Editing a minibinder against ApaG

The target is the ApaG protein from Comamonadaceae.

Target sequence: MPQTPPPLSITVSVSFQSDSSQVERGDYRFSYRIRITNTATMAVQIVGRHWLIHNAHGEQQEVHGLGVVGQQPLLAVGETFEYTSGCHLSTATGTMQGRYLCVTETAEAFECPIPLFELNAQGHTTPTPVWPDEPADPAQRVLH

Starting binder: GPSPAEEMRAEIDGERRRLRAAEREDPDSPEARRLRRVIEVLMEEYREEFPEAAREDERGRRL

Co-folded model of the target and the binder:
Amino acid sequence: MPQTPPPLSITVSVSFQSDSSQVERGDYRFSYRIRITNTATMAVQIVGRHWLIHNAHGEQQEVHGLGVVGQQPLLAVGETFEYTSGCHLSTATGTMQGRYLCVTETAEAFECPIPLFELNAQGHTTPTPVWPDEPADPAQRVLH
Amino acid sequence: GPSPAEEMRAEIDGERRRLRAAEREDPDSPEARRLRRVIEVLMEEYREEFPEAAREDERGRRL
Repeated sequence: MPQTPPPLSITVSVSFQSDSSQVERGDYRFSYRIRITNTATMAVQIVGRHWLIHNAHGEQQEVHGLGVVGQQPLLAVGETFEYTSGCHLSTATGTMQGRYLCVTETAEAFECPIPLFELNAQGHTTPTPVWPDEPADPAQRVLH
Repeated sequence: GPSPAEEMRAEIDGERRRLRAAEREDPDSPEARRLRRVIEVLMEEYREEFPEAAREDERGRRL
């Protein structure tokens, strides 16, 4: 049964990093850009994350961590936080899904699901900067 | 460099410093309440991810 809709709008854009991959050795590297918008009626802080990653060999990996890219952003109503991270697979395809751990400005904790998205070396396009033209955020180099 | 447990503890300690500053201003402020909950959530994650390190931290606090 669906519950109250999550107060964060999350979108994900995936890119296969052919320059960093060694496909002949089973080394597939992906980047993903996540845009998180606070659609709730009060400020929300992102304080942790849980990821479930599957590859085509049926192997599963769980990732638990605090914050995102070394930050625990406190998002005002309507504010957007974007970050880019990466992961490594031993197969050309896989999936990621997860959730963020959040706390509202009124001290209520909740989890916000991250919709499942696919990683696919065959489906990538050469990355084009269609999102920020600003300099790379140094904090975005910390995590997956 | 620091271990994953040390990195996670350092982030929690950063939030603890923010909480102490907020409590000095007003221990019952909305910010202090939020920060206490944030630390509670982060500590739950820390204990789950690094139970041995968390137990060692509890022991060290007794000295």

All structures and effects on binding described here come from computer modelling, not from measurement.

1. The first mutant has valine in place of Arg33 and phenylalanine in place of Arg34, both on the binder's second helix. It is predicted to be severely damaging. Arg33 only grazes the target's Ala107, but Arg34 hydrogen-bonds to the target's Gln45 and rests against Leu74. Phenylalanine cannot make that bond, though either edit could contribute. The mutant has no reliable placement, and the starting binder remains the working design.

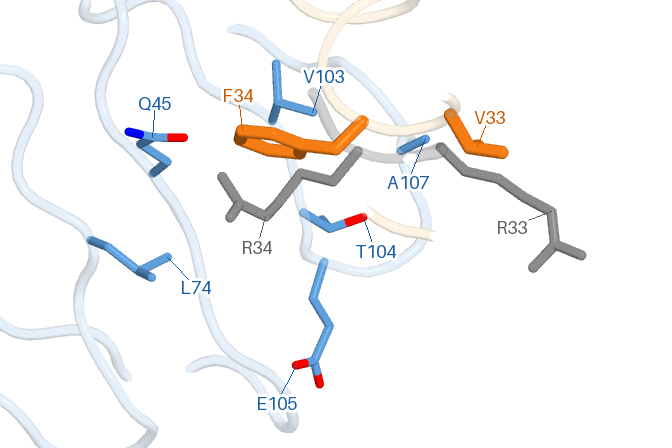
Valine in place of Arg33 and phenylalanine in place of Arg34 near the target's Gln45, Leu74 and Ala107, with old side chains gray, new ones orange and target residues blue. In every panel, a dashed line is a polar contact in that particular model; only those that persist from model to model count as bonds in the text.

2. With isoleucine in place of Val38 and aspartate in place of Glu49, the binder ranks far worse. Ile38 meets the target's Val47 and Val103 just as valine does, while the shorter Asp49 loses the hydrogen bond to the target's His64. The binder's Arg34 and Leu42 also lose packing. Crowding at 38 and lack of reach at 49 are both plausible causes.

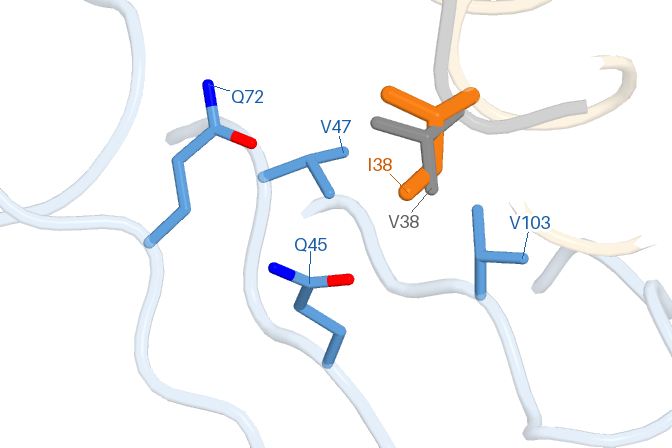
Isoleucine in place of Val38, with the target's Val47 and Val103.

3. Methionine in place of Val41, on the second helix, has a strongly negative predicted effect. Valine sits against the target's Leu101, whereas the mutant cannot be positioned with confidence. Both side chains are hydrophobic, so the longer one probably fits this spot less well.

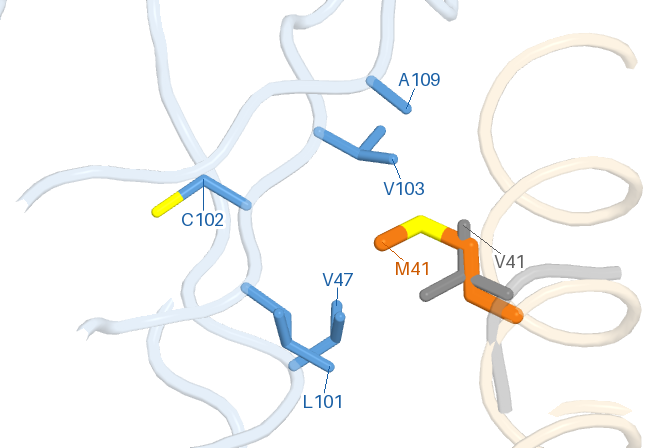
Methionine in place of Val41, with the target's Val47, Leu101 and Val103.

4. Next come methionine in place of Glu15, on the first helix, and isoleucine in place of Glu45, on the second. The pair is predicted to be highly advantageous and becomes the working design. Position 15 only brushes the target's Gln45 and Gln72, before and after. Glu45 hydrogen-bonds to the target's His50 and touches Leu101, while Ile45 nestles against His64, Gly65, Leu66 and Leu101. Covering these leucines with a nonpolar group may outweigh losing both the His50 bond and the one from the binder's Glu11 to Gln72, although the two edits cannot be credited separately.

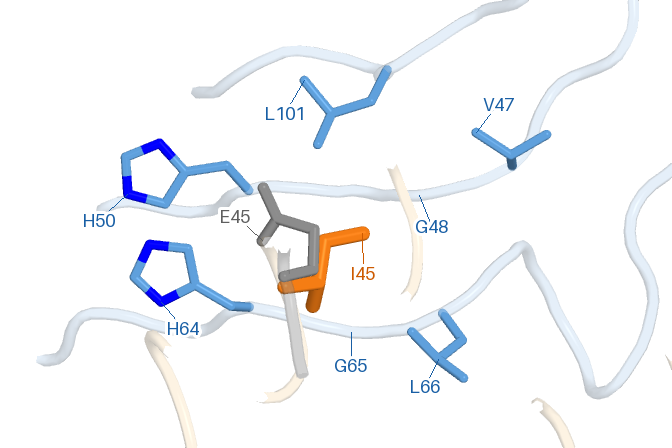
Isoleucine in place of Glu45, with the target's His50, His64, Gly65, Leu66 and Leu101.

5. Lysine in place of Arg34 is predicted to be highly deleterious. Arginine engages the target's Gln45 and Leu74, but with lysine the model finds no convincing arrangement. Since the positive charge is retained, the reach and hydrogen-bonding geometry of arginine's flat guanidinium group likely matter.

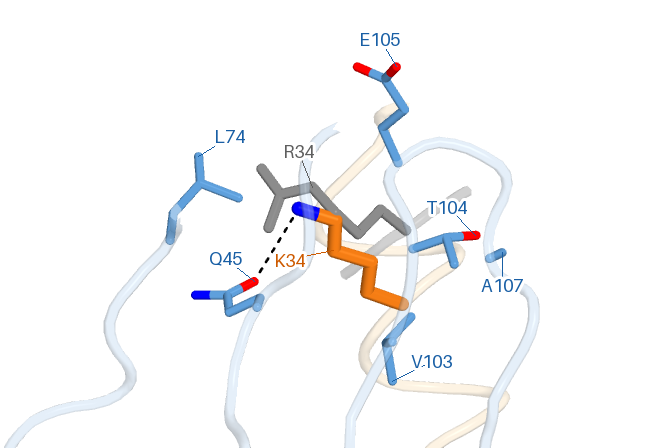
Lysine in place of Arg34, with the target's Gln45 and Leu74.

6. Arginine in place of Glu48, on the second helix, is predicted to be tolerated, with essentially no change in rank. Glutamate skims the target's His64 and arginine lies more fully against it. Indifference to a charge reversal suggests a peripheral position. The working design keeps Glu48.

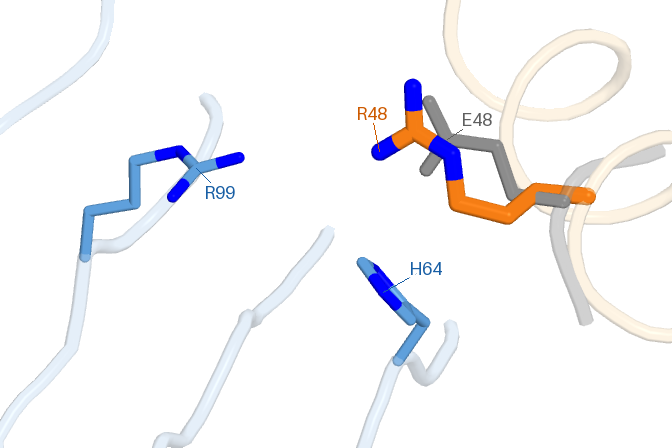
Arginine in place of Glu48, with the target's His64 and Arg99.

7. A mutant carrying aspartate in place of Glu11 and histidine in place of Arg37 ranks much worse. In the working design, Glu11 on the first helix leans on the target's Leu66, and Arg37 on the second stretches across Val103, Ala107 and Ala109, hydrogen-bonding to the Ala107 backbone. Both replacements are shorter and might fall short of these partners, but the modelled complex is too uncertain to tell.

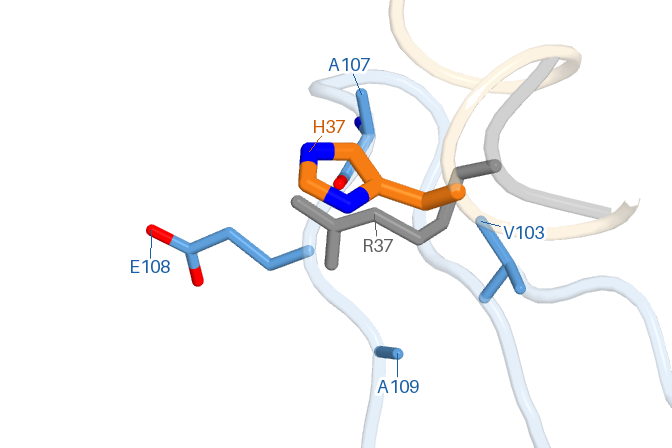
Histidine in place of Arg37, with the target's Val103, Ala107 and Ala109.

8. For phenylalanine in place of Met15 together with lysine in place of Glu49, the predicted effect is negative. Phe15 makes fuller contact with the target's Gln72 than methionine does. Lys49 hydrogen-bonds to the backbone of the target's His64, which Glu49 only grazes in the working design, and the binder's Glu11 regains its bond to Gln72. These apparent gains leave the drop unexplained.

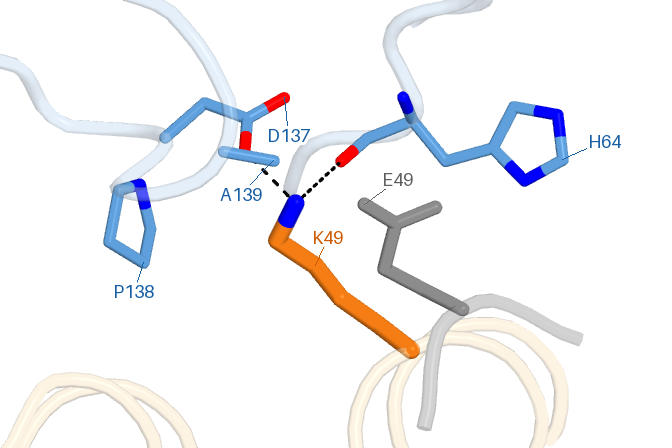
Lysine in place of Glu49, with the target's His64 and Asp137.

9. Serine in place of Arg34 is predicted to be very damaging. No dependable binding mode emerges. Serine can form hydrogen bonds, but it is presumably too short to take over arginine's bond to the target's Gln45 or its contact with Leu74.

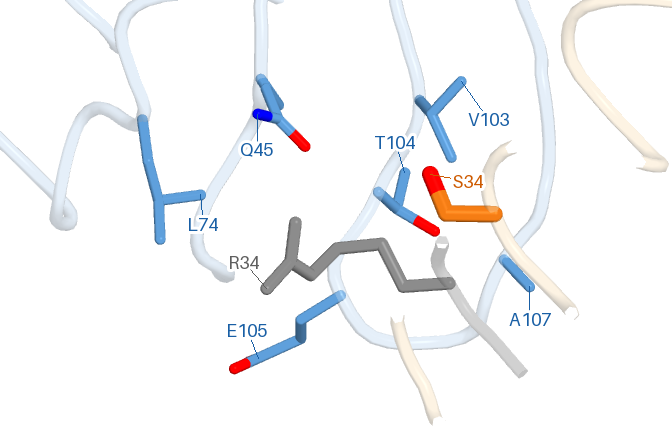
Serine in place of Arg34, with the target's Gln45 and Leu74.

10. Combining leucine in place of Glu11 with valine in place of Arg37 ranks far worse. Leu11 keeps the target's Leu66 and adds Gln72. Val37 still meets the target's Val103 and Ala107, but loses Ala109 and the backbone bond. New contacts from the binder's Met15 to Gln72 and Glu49 to His64 do not rescue it. Valine's short reach and weaker helix preference could contribute, as could the edit at 11.

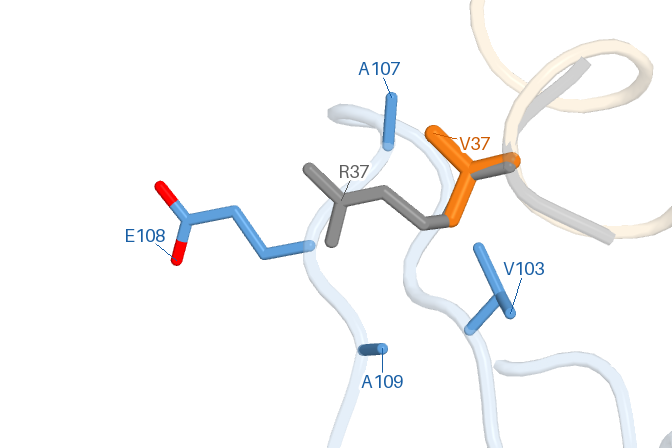
Valine in place of Arg37, with the target's Val103, Ala107 and Ala109.

11. Methionine in place of Val41, now paired with glutamate in place of Asp57, is predicted to be deleterious. Position 57, on the third helix, has no lasting target contact either way. Met41 retains the target's Val47 and Leu101 and extends to Cys102 and Ala109. The binder's Met15 gains Gln72, but its Val38 comes away from Val103. As in mutant 3, methionine may be too large, here apparently displacing a neighbor.

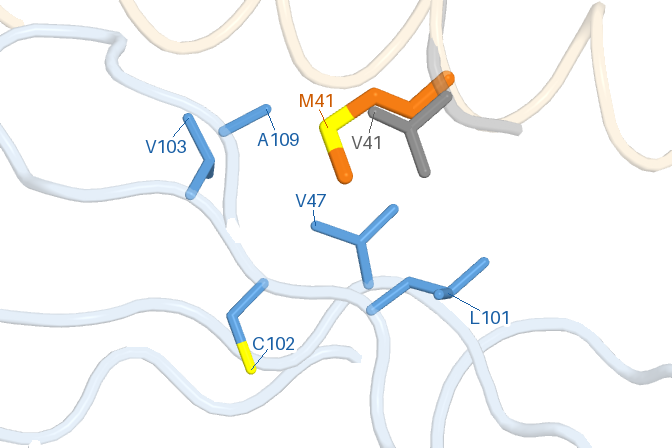
Methionine in place of Val41, with the target's Val47, Leu101, Cys102 and Ala109.

12. Glutamate in place of Arg37 plus isoleucine in place of Glu48 is predicted to be neutral, so the working design stays as it is. Glu37 lacks the bond to the target's Ala107 backbone yet still covers Val103, Ala107 and Ala109, while Ile48 settles closer against His64. Coverage may matter more than charge at 37, unless a gain at 48 hides a loss.

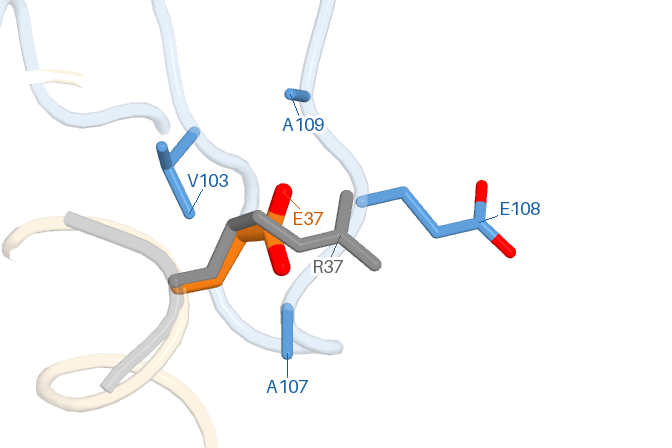
Glutamate in place of Arg37, with the target's Val103, Ala107 and Ala109.

13. Phenylalanine in place of Arg34, this time alone, ranks much worse. The binder again has no trustworthy placement, even with Arg33 intact. An aromatic ring might suit the target's Leu74, but it offers Gln45 no comparable hydrogen bond. Together with lysine and serine, this points to a specific need for arginine.

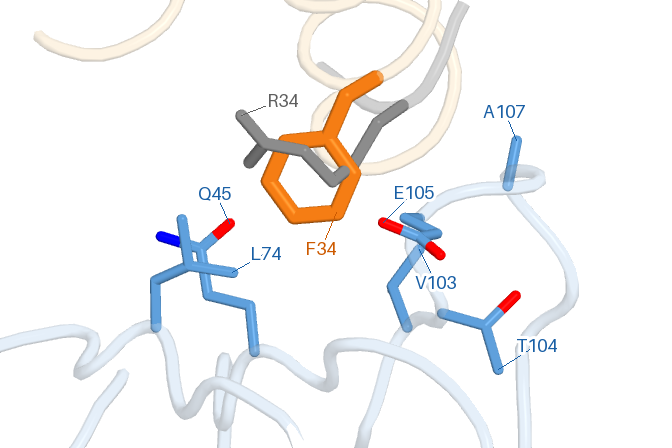
Phenylalanine in place of Arg34, with the target's Gln45 and Leu74.

14. The predicted effect of leucine in place of Met8, on the first helix, is strongly negative. Both residues touch the target's Leu66, but in the mutant the binder's Ile45 loses that same leucine, while Glu49 gains a bond to His64. Flexible, unbranched methionine may let several side chains share Leu66 in a way that leucine does not.

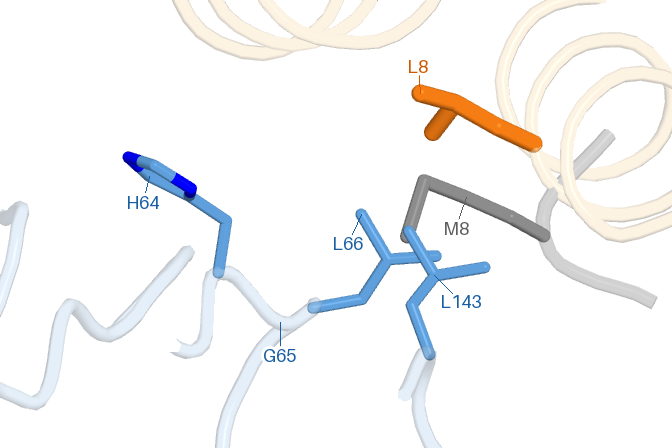
Leucine in place of Met8, with the target's His64, Gly65 and Leu66.

15. Tryptophan in place of Ile45 is predicted to be severely damaging. The ring keeps the target's His64 and Leu101, but trades Gly65 and Leu66 for Gly48 and Arg49. Although the binder's Glu49 gains a bond to His64, its Arg34 loses Leu74 and its Val41 loses Val47. The extra bulk seems to unseat the second helix.

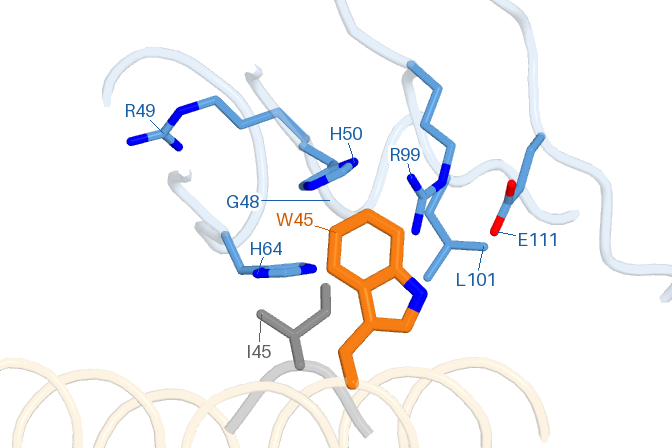
Tryptophan in place of Ile45, with the target's Gly48, Arg49, His64 and Leu101.

16. With proline in place of Arg37 and valine in place of Leu42, the mutant ranks far worse. Arg37 normally lies over the target's Val103, Ala107 and Ala109, and Leu42 against Val47, Leu66 and Gln72. The mutant's position is too doubtful to assign contacts. Proline lacks the backbone NH that a helix needs, making it the likelier culprit, though valine is not tested alone.

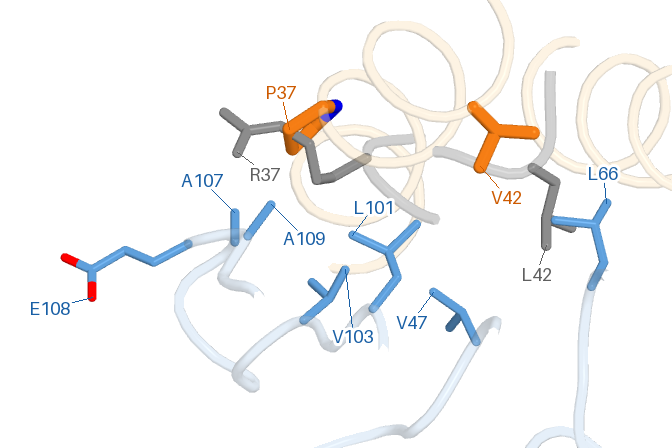
Proline in place of Arg37 and valine in place of Leu42, with the target's Val47, Leu66, Val103 and Ala107.

17. Isoleucine in place of Glu11 along with asparagine in place of Ile45 is predicted to be highly deleterious. Ile11 still touches the target's Leu66, but Asn45 holds none of the former contacts with His64, Gly65, Leu66 and Leu101, and the binder shifts on the target. A polar amide probably suits this largely nonpolar patch poorly, although the edit at 11 may share the blame.

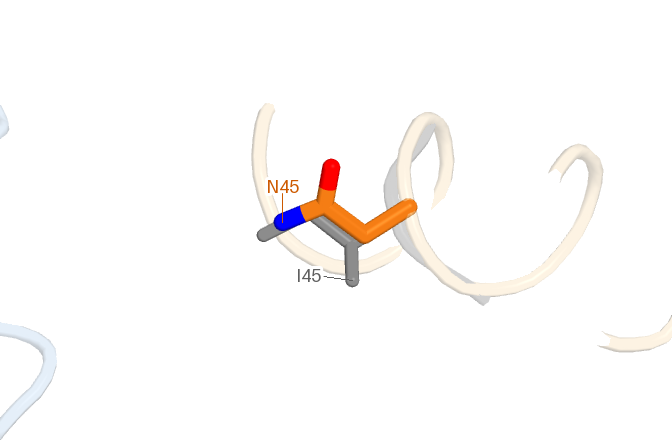
Asparagine in place of Ile45, with the old binder overlaid on the new pose and no target residue near enough to draw.

18. Threonine in place of Ile45 ranks worse. It keeps the target's Leu66 but lets go of His64, Gly65 and Leu101, while the binder's Met15 picks up Gln72. Threonine is branched like isoleucine but smaller and more polar, so it likely underfills the site that tryptophan overfills.

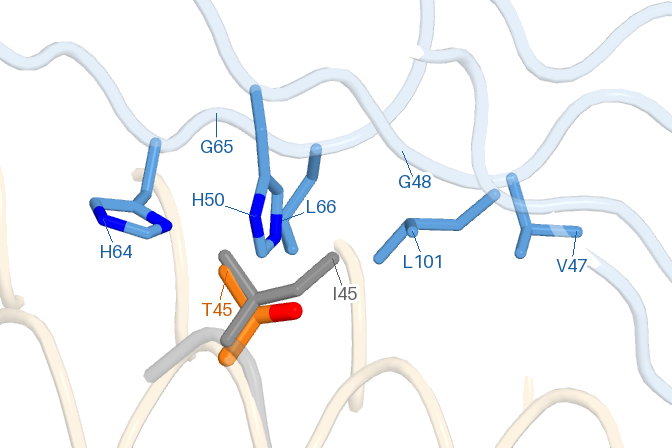
Threonine in place of Ile45, with the target's His64, Gly65, Leu66 and Leu101.

19. Serine in place of Leu42, on the second helix, is predicted to be beneficial and joins the working design. Leucine presses against the target's Val47, Leu66 and Gln72, whereas serine hardly reaches them. Meanwhile the binder's Glu49 gains a hydrogen bond to the His64 backbone. A smaller residue may let the helix settle more comfortably, but the contacts alone do not establish why it helps.

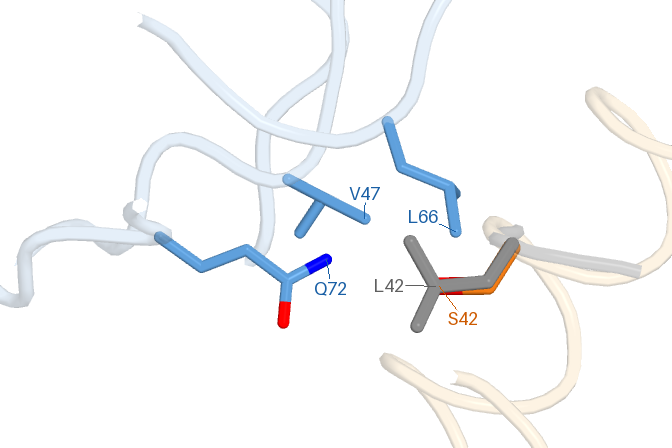
Serine in place of Leu42, with the target's Val47, Leu66 and Gln72.

The best design overall is mutant 19, which carries Met15, Ser42 and Ile45. It ranks far better than the starting binder, and its interface is predicted with confidence.

Final binder: GPSPAEEMRAEIDGMRRRLRAAEREDPDSPEARRLRRVIEVSMEIYREEFPEAAREDERGRRL

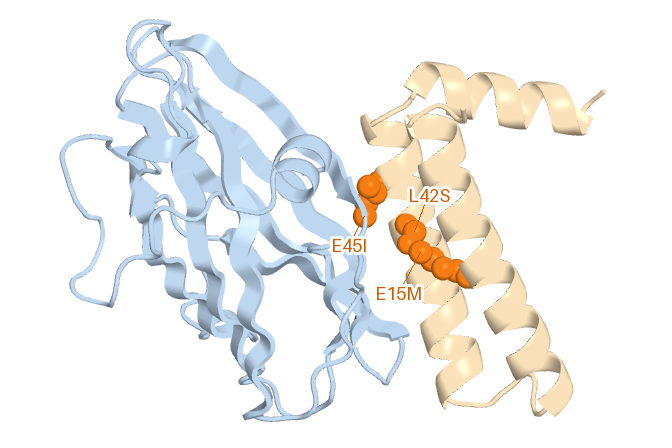
The final complex, with the target pale blue, the binder pale orange and side chains that differ from the start as orange spheres.

Against this target, the predictions favor a closely fitted, mostly nonpolar interface. On the binder's second helix, Val38 and Val41 cover the target's Val47, Val103 and Leu101, and a medium-sized hydrophobe, Ile45, spans Val47, His64, Gly65, Leu66 and Leu101. From the first helix, Met8, Glu11 and Ile12 gather around the target's Leu66. Small serine is preferred over leucine at 42.

The clearest polar preference is arginine at binder position 34, facing the target's Gln45 and Leu74. Position 37 appears to want a side chain long enough to cover Val103, Ala107 and Ala109, with either charge possible. Glu49 hydrogen-bonds to the target's His64 in the final model, while position 48 is permissive.

The predictions argue against replacing Arg34, against leucine at 8 or methionine at 41, and against very bulky or polar residues at 45. Proline within the second helix is also best avoided. Extra contacts alone are a poor guide, since several mutants that gain them rank worse.